# Helix recognition at the surface of a phage RyR domain protein

The target is the RyR domain containing protein of Olleya phage Harreka_1.

Target sequence: MEKLEQIAKTCHAVHRAYCLQAGIKTQPEWDEVKTEHKLTVFSTIEKILSGEIKTQAQSHKNFVSFKKSNGWEYGVNYSVDLKTNPRLVENFEHLHLEDRIKESVFLECVKSFIN

Starting minibinder sequence: MSKKERKELEALKKRQIKMLLKVKKSALGQKKKEIKEEGKNKSKKEVEEEKKEADKRYARIFKGAIEVVEKAN

Predicted complex (target, then binder):
């Protein structure tokens, strides 16, 4: 399953709808998302379902750790060439409000599948 | 889809909508706090207008997210 992919499709769609309406950087529809990103989404969902990730701050820490281990670092601008991302701040509370809210939307959506 | 499965799907959708409304309430509260702090140099009317605009914006944003939940299979 299909259950993991069902969870990912739903949560991605909800997260995407939020971002579109909020006017912030938005992923493509699930079927258009790159395989590498889908695998990251699945891994994150598994950690949420297992309880390894319980809070928005833990989810953010997981994202930052993953990106840094792959050579990414903080930078004012998003750049694939420079591997910089303005969201790679150490403290979750230093994220802009809209980025904190989008983390909450995704996390809580995944948690809704637990029960 | 069986009758049992449809009932479970509807229960899931209700939980997800409830989750989205809870997130909206929290987000709106945080935004209004920011408006208040940044509005110390503004008139009371300007601050209230900004709070009303935030209400409208978040209602629109989360209505869109709720619609995604309602249409899911």
């Amino acid at each position: 399953m299909e259950k993991l992919e069902q969870i990912a499709k739903t949560c991605h769609a909800v997260h995407r709808a939020y971002c579109l309406q909020a006017g912030i950087k938005t992923q493509p529809e699930w079927d258009e998302v790159k395989t590498e990103h889908k695998l990251t989404v699945f891994s994150t969902i598994e950690k949420i379902l297992s309880g390894e990730i319980k809070t928005q701050a833990q989810s953010h820490k997981n994202f930052v750790s993953f990106k840094k281990s792959n050579g990414w670092e903080y930078g004012v601008n998003y750049s694939v060439d420079l591997k910089t991302n303005p969201r790679l701040v150490e403290n979750f509370e230093h994220l802009h409000l809209e980025d904190r809210i989008k983390e909450s939307v995704f996390l809580e959506c995944v948690k809704s599948f637990i029960n | 889809m069986s009758k049992k499965e449809r009932k479970e799907l509807e229960a899931l959708k209700k939980r997800q909508i409830k989750m989205l409304l809870k997130v909206k309430k929290s987000a709106l509260g945080q935004k209004k706090k920011e408006i208040k702090e940044e509005g110390k140099n503004k008139s009371k009317k300007e601050v209230e207008e900004e709070k009303k605009e935030a209400d409208k914006r978040y209602a629109r944003i989360f209505k869109g997210a709720i619609e995604v939940v309602e249409k899911a299979n």

All structures and binding outcomes here are computational predictions, and none has been measured.

## Polar anchors and nonpolar contacts

Round 1 applies K31->L/R57->V to the starting design, the initial lead. The binder's K31, on helix 1, rests against target L97, while R57, on helix 2, hydrogen-bonds to the backbone of target A22 and forms a salt bridge with E98. Binding after these mutations is predicted to be far weaker. No reliable binding mode emerges. Losing arginine's polar contacts is a plausible cause, though the two mutations cannot be separated.

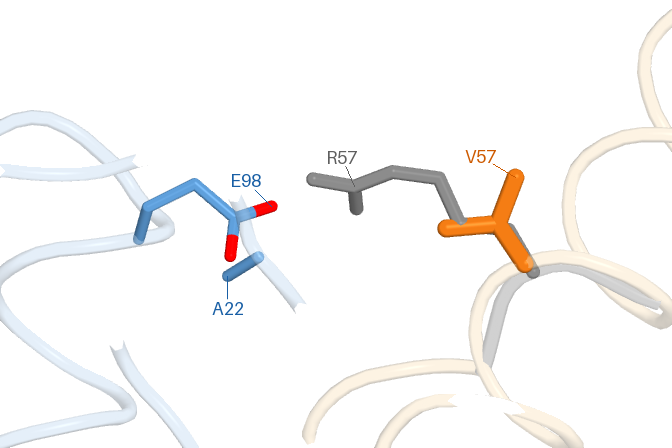
R57->V overlaid on the earlier pose near target A22 and E98, with the old side chain gray, the new one orange and target residues blue. Only one of the repeated predictions is pictured each time, with dashes for its possible hydrogen bonds; only those that persist from model to model count as bonds in the text.

Round 2 makes Q30->A on helix 1, where glutamine touches target L97 and hydrogen-bonds to R100. With this mutation, the binder is predicted to rank alongside the current lead, which stays. Alanine only grazes L97, and binder E34 loses its contact there, suggesting that these interactions contribute little here.

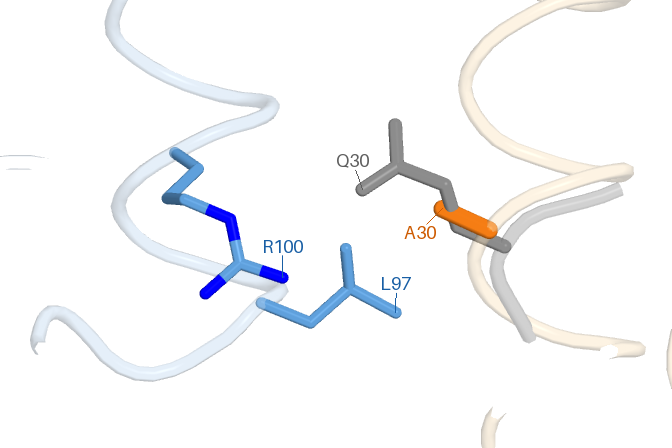
Q30->A beside target L97 and R100.

Round 3 introduces L20->E/F62->K. L20 on helix 1 meets target V14, and F62 on helix 2 lies against target Y18 and V105. Once both mutations are made, the binder is expected to grip far more loosely than the current lead. It cannot be placed with confidence, probably because burying charge against this largely nonpolar surface is costly.

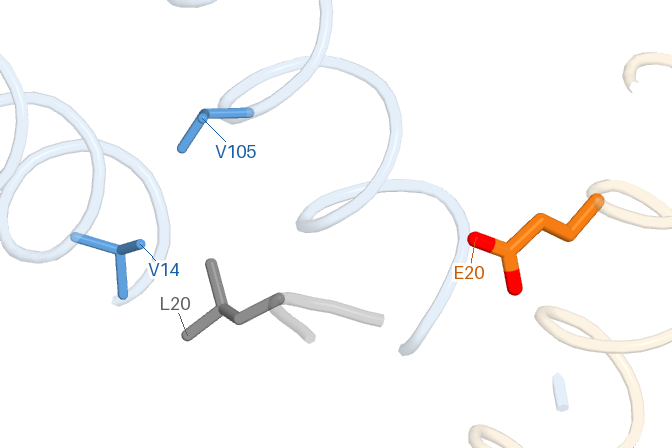
L20->E overlaid on the earlier pose, with target V14 and V105.

Round 4 tests V68->F on helix 2, where valine sits against target A13, V14 and A17. Upon this mutation, the complex is predicted to form far less readily. There is no dependable structure to inspect, but a phenyl ring may be too bulky for a spot so close to the target helix.

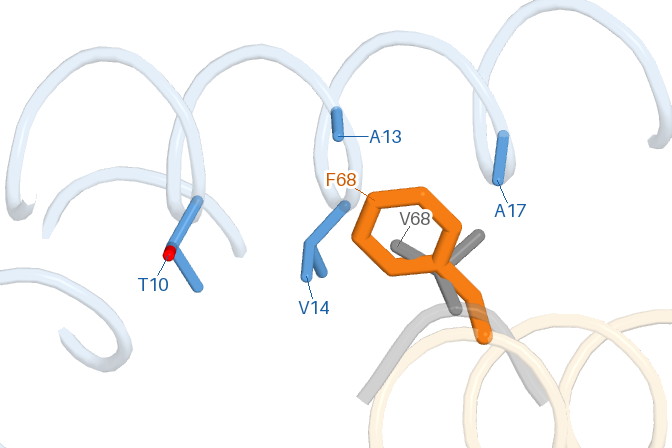
V68->F overlaid on the earlier pose, with target T10, A13, V14 and A17.

## Along the first helix

Round 5 makes R15->A, replacing an arginine that hydrogen-bonds to the backbone of target S112 and touches N115. Predicted binding after this mutation is far weaker, and the starting design remains the lead. No convincing complex is found, which suggests that arginine's reach and hydrogen bond help fasten helix 1 near the end of the target chain.

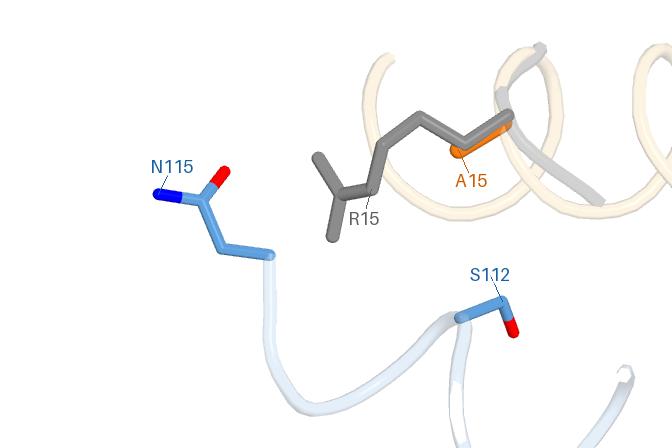
R15->A overlaid on the earlier pose, with target S112 and N115.

Round 6 tests A27->G, removing a methyl group that rests on target I101. With this mutation, the binder is predicted to rank above the current lead, and G27 is carried forward. Glycine only brushes target L97 and I101, so the contacts do not explain the gain. The missing side chain might let the helix settle more comfortably.

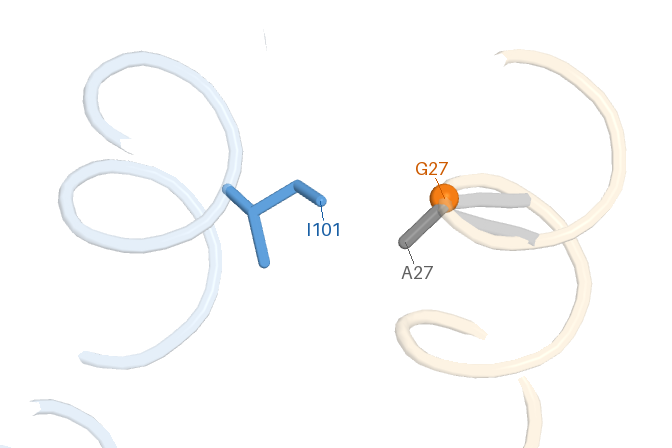
A27->G beside target I101.

Round 7 combines Q16->I/Q30->E. In the current lead, Q16 hydrogen-bonds to target S112 and Q30 touches target L97. Once these mutations are made, the binder is expected to grip more tightly, and both are kept. I16 packs against target C109, while E30 retains L97 and forms a salt bridge with target R100; binder V68 loses contact with target V14. Added nonpolar packing and charge pairing could each help, but neither is tested alone.

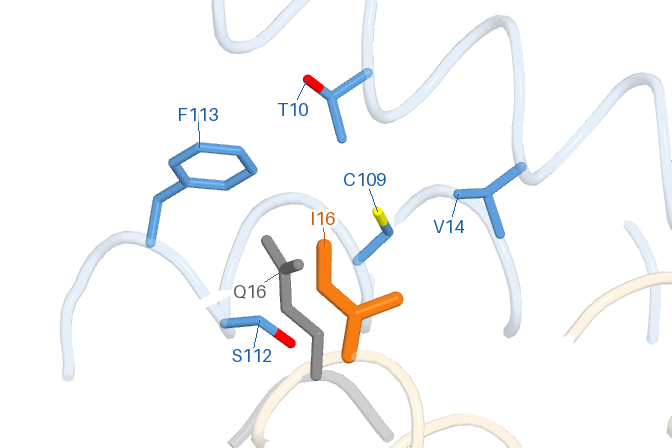
Q16->I among target T10, V14, C109, S112 and F113.

## Around target L97 and E98

Round 8 makes R57->K/I61->V on helix 2. R57 here hydrogen-bonds to the backbone of target A22, and I61 lies against target Y18, Q21 and A22. Upon these mutations, the complex is predicted to form far less readily. K57 pairs with target E98 but lacks the backbone bond, while V61 keeps the same partners with less bulk. Elsewhere, binder I16 shifts from target C109 to S112 and F113, and binder R60 gains a hydrogen bond to target Q21. The lost backbone bond, thinner packing or both may outweigh the new contacts.

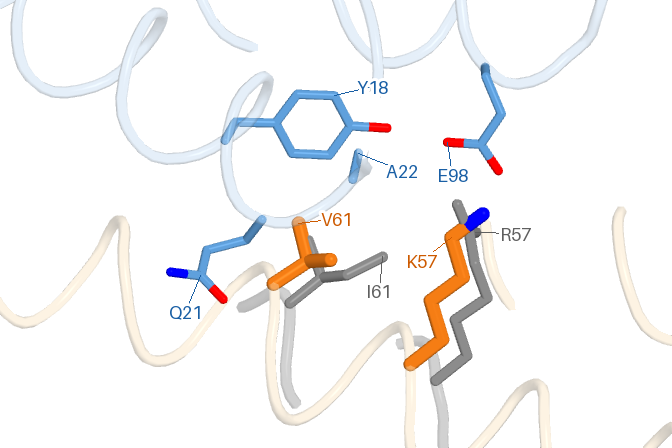
R57->K/I61->V with target Y18, Q21, A22 and E98.

Round 9 tests E30->G/E34->Q on helix 1. Both glutamates touch target L97, and E30 also pairs with target R100. Binding after these mutations is computed to be far weaker. The binder finds no trustworthy placement. Possible causes include removing negative charge near R100 and loosening the helix with another glycine close to G27.

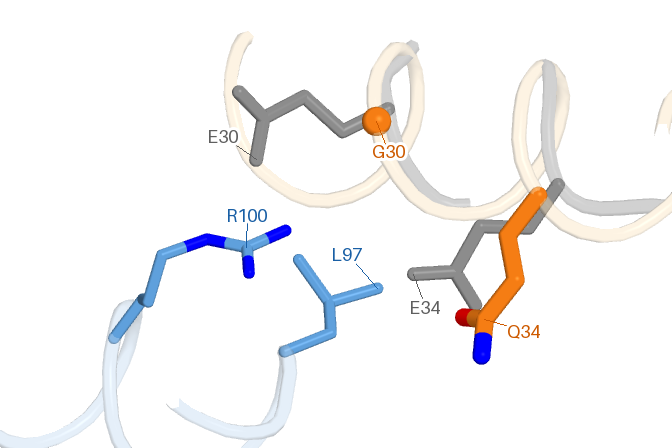
E30->G/E34->Q beside target L97 and R100.

## Loop positions at the periphery

Round 10 makes A72->V in the binder's C-terminal tail, where alanine has no consistent target contact. With this mutation, the binder is predicted to rank above the current lead, and V72 is adopted. Valine reaches target T10, although binder V23 loses its contact with target E108. The larger side chain plausibly extends packing at the interface's edge.

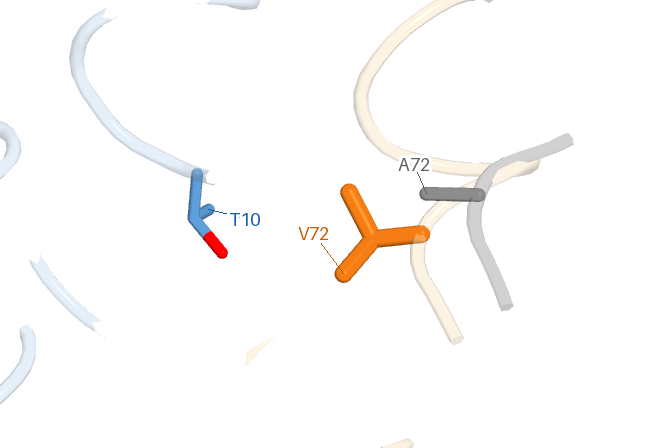
A72->V beside target T10.

Round 11 tests N41->G in the loop between the binder's helices, where asparagine has no lasting contact with the target. Once it is made, the binder is expected to grip about as tightly as the current lead, so N41 stays. Glycine makes no regular contact either, consistent with a position outside the interface.

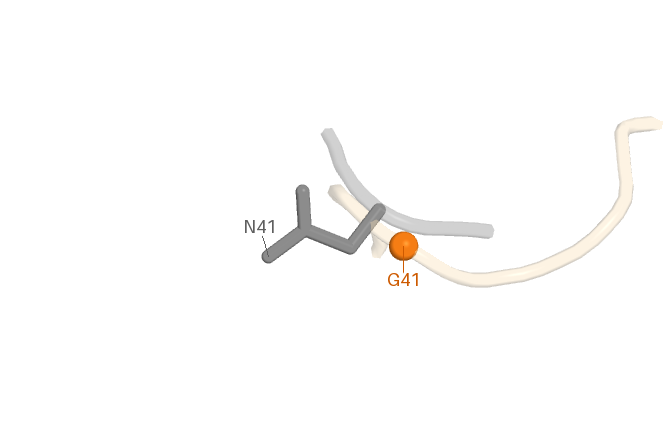
N41->G, with no target residue near enough to be drawn.

## The face of the second helix

Round 12 introduces G64->V/A65->L. G64 only skims target A17 and Q21, and A65 is just within reach of target V14, A17 and Y18. Upon these mutations, the complex is predicted to form more readily, and this design becomes the lead. V64 meets Q21, while L65 nestles among V14, A17, Y18 and V105. Binder I16, V23 and F62 gain contacts with target F113, E108 and V105, respectively, while binder V68 loses A17 and V72 loses T10. The pair probably fills space that was poorly occupied.

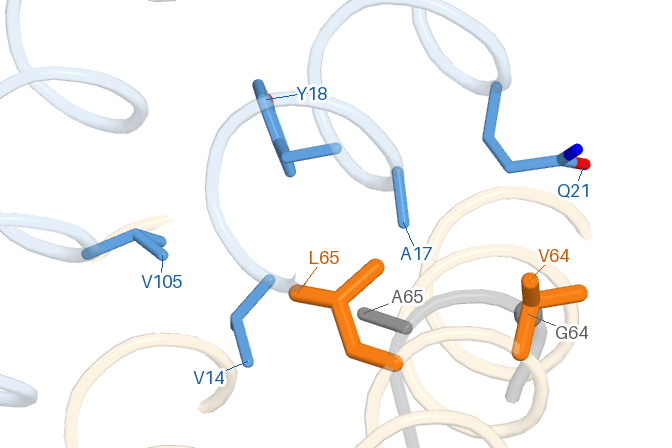
G64->V/A65->L among target V14, A17, Y18, Q21 and V105.

Round 13 makes Y58->A/F62->A. Y58 hydrogen-bonds to target E98 and rests on I101, while F62 lies against target Y18 and V105. Binding after these mutations is predicted to be far weaker. No credible bound arrangement remains, suggesting that one or both rings supply packing that a methyl group cannot replace.

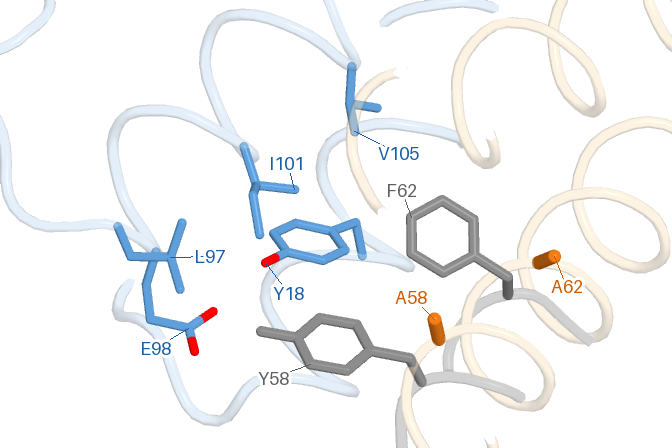
Y58->A/F62->A with target Y18, L97, E98, I101 and V105.

Round 14 tests V64->N, at a residue touching target Q21. With this mutation, the binder is predicted to rank alongside the current lead, and V64 stays. Asparagine also touches Q21. This tolerance of a polar side chain hints that L65 matters more in round 12, although L65 is never tested with G64.

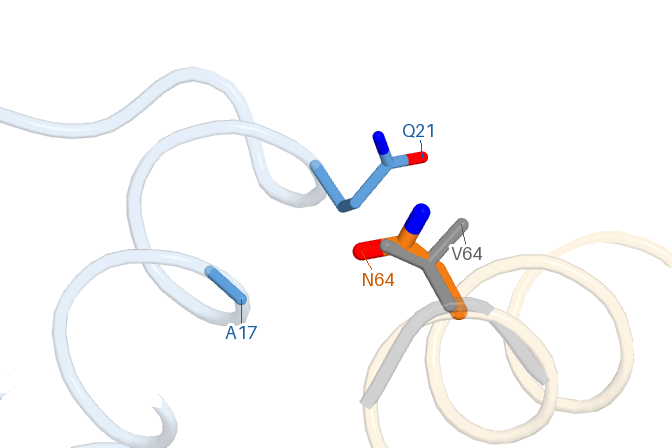
V64->N beside target A17 and Q21.

Round 15 makes L65->D, replacing the leucine amid target V14, A17, Y18 and V105. Once it is made, the binder is expected to grip far more loosely than the current lead. No reliable complex is obtained. Aspartate probably both underfills this hydrophobic site and buries a charge without a partner.

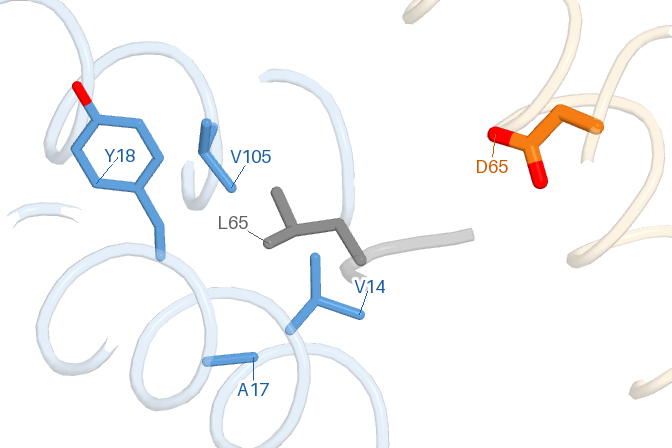
L65->D overlaid on the earlier pose, with target V14, A17, Y18 and V105.

Round 16 combines Y58->W/V68->A. Y58 bonds to target E98 and touches I101, while V68 now meets target A13 and V14. Upon these mutations, the complex is predicted to form far less readily. W58 contacts target Y18 and I101 but lacks the E98 hydrogen bond, and A68 scarcely reaches the target. Binder V72 regains target T10, but binder I16, I61 and F62 lose target F113, A22 and Y18, respectively. The missing hydroxyl, disturbed neighbors and reduced packing at position 68 may all contribute.

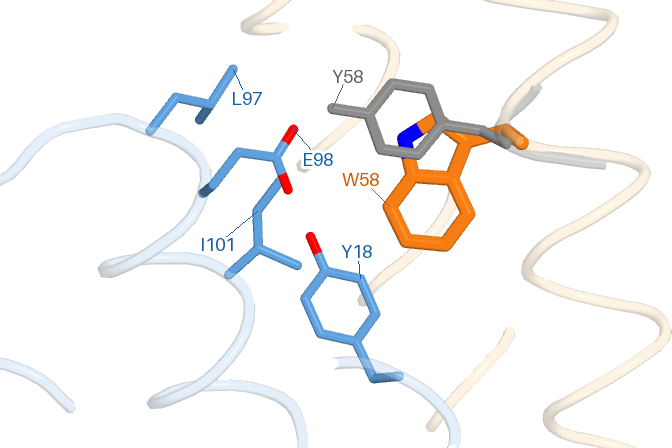
Y58->W with target Y18, L97, E98 and I101.

Round 17 tests Y58->P/I61->L, changing the tyrosine at target E98 and I101 and the isoleucine at target Y18, Q21 and A22. Computed binding after these mutations is far weaker. The binder's position becomes uncertain. Proline removes the ring and hydroxyl of tyrosine and may distort helix 2, while leucine's different branching could add to the cost.

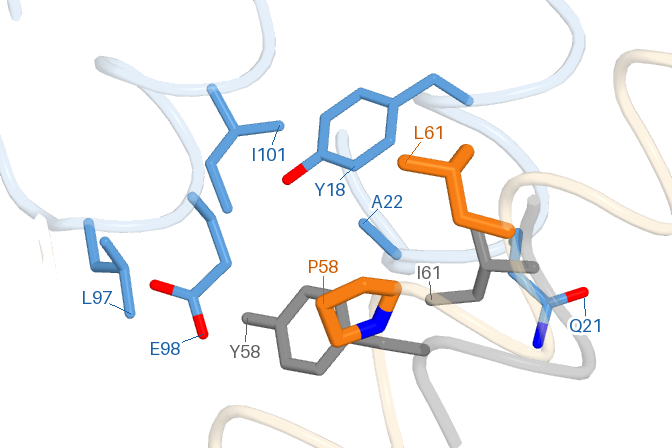
Y58->P/I61->L with target Y18, Q21, A22, L97, E98 and I101.

Round 18 makes I61->F/L65->M. Both original residues touch target Y18, with I61 also meeting Q21 and A22, and L65 meeting V14, A17 and V105. With these mutations, the binder is predicted to rank far below the current lead. No well-defined binding mode appears. Since both replacements are hydrophobic, poor shape matching at one or both sites is the likely explanation.

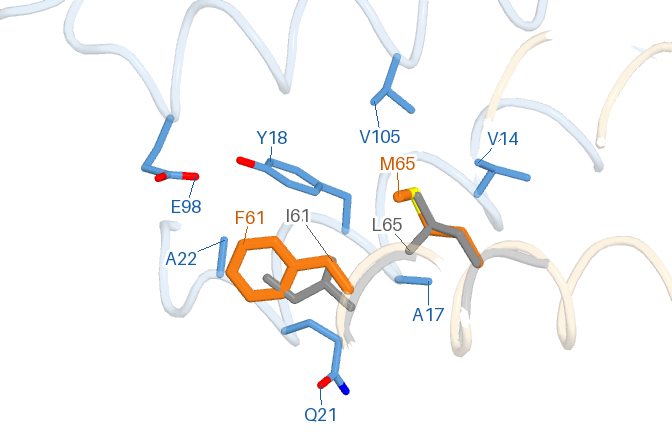
I61->F/L65->M with target residues including V14, A17, Y18, Q21, A22 and V105.

## The assembled interface

The best design is the lead from round 12, carrying Q16->I/A27->G/Q30->E/G64->V/A65->L/A72->V. It ranks far above the start in predicted binding, and its interface is modelled with confidence.

Final sequence: MSKKERKELEALKKRIIKMLLKVKKSGLGEKKKEIKEEGKNKSKKEVEEEKKEADKRYARIFKVLIEVVEKVN

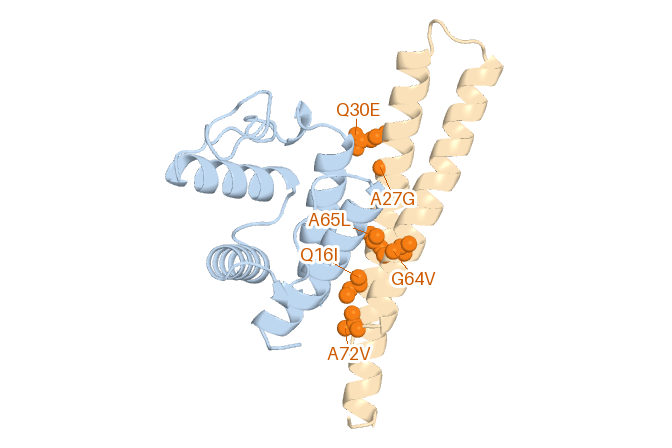
The final complex, with the target pale blue, the binder pale orange and side chains that differ from the start as orange spheres.

On binder helix 2, the predictions favor closely fitted hydrophobic side chains: I61, F62 and L65 around target Y18, and V68 against target A13 and V14. Beside them, they favor arginine at 57, which reaches the backbone of target A22, and tyrosine at 58, which bonds to target E98. Position 64 accepts valine or asparagine.

On helix 1, they favor arginine at 15 for the backbone of target S112, nonpolar I16 and L20 near target F113 and V14, glycine at 27, and glutamate at 30 opposite target R100. Valine is also favored at 72 in the tail, although its contact with target T10 does not persist. Many of these preferences rest on paired mutations and remain tentative for any single position.

The predictions argue against placing charge in the hydrophobic patch, stripping away the arginine or aromatic anchors, putting proline in helix 2, and forcing large rings into sites that smaller branched side chains already fill.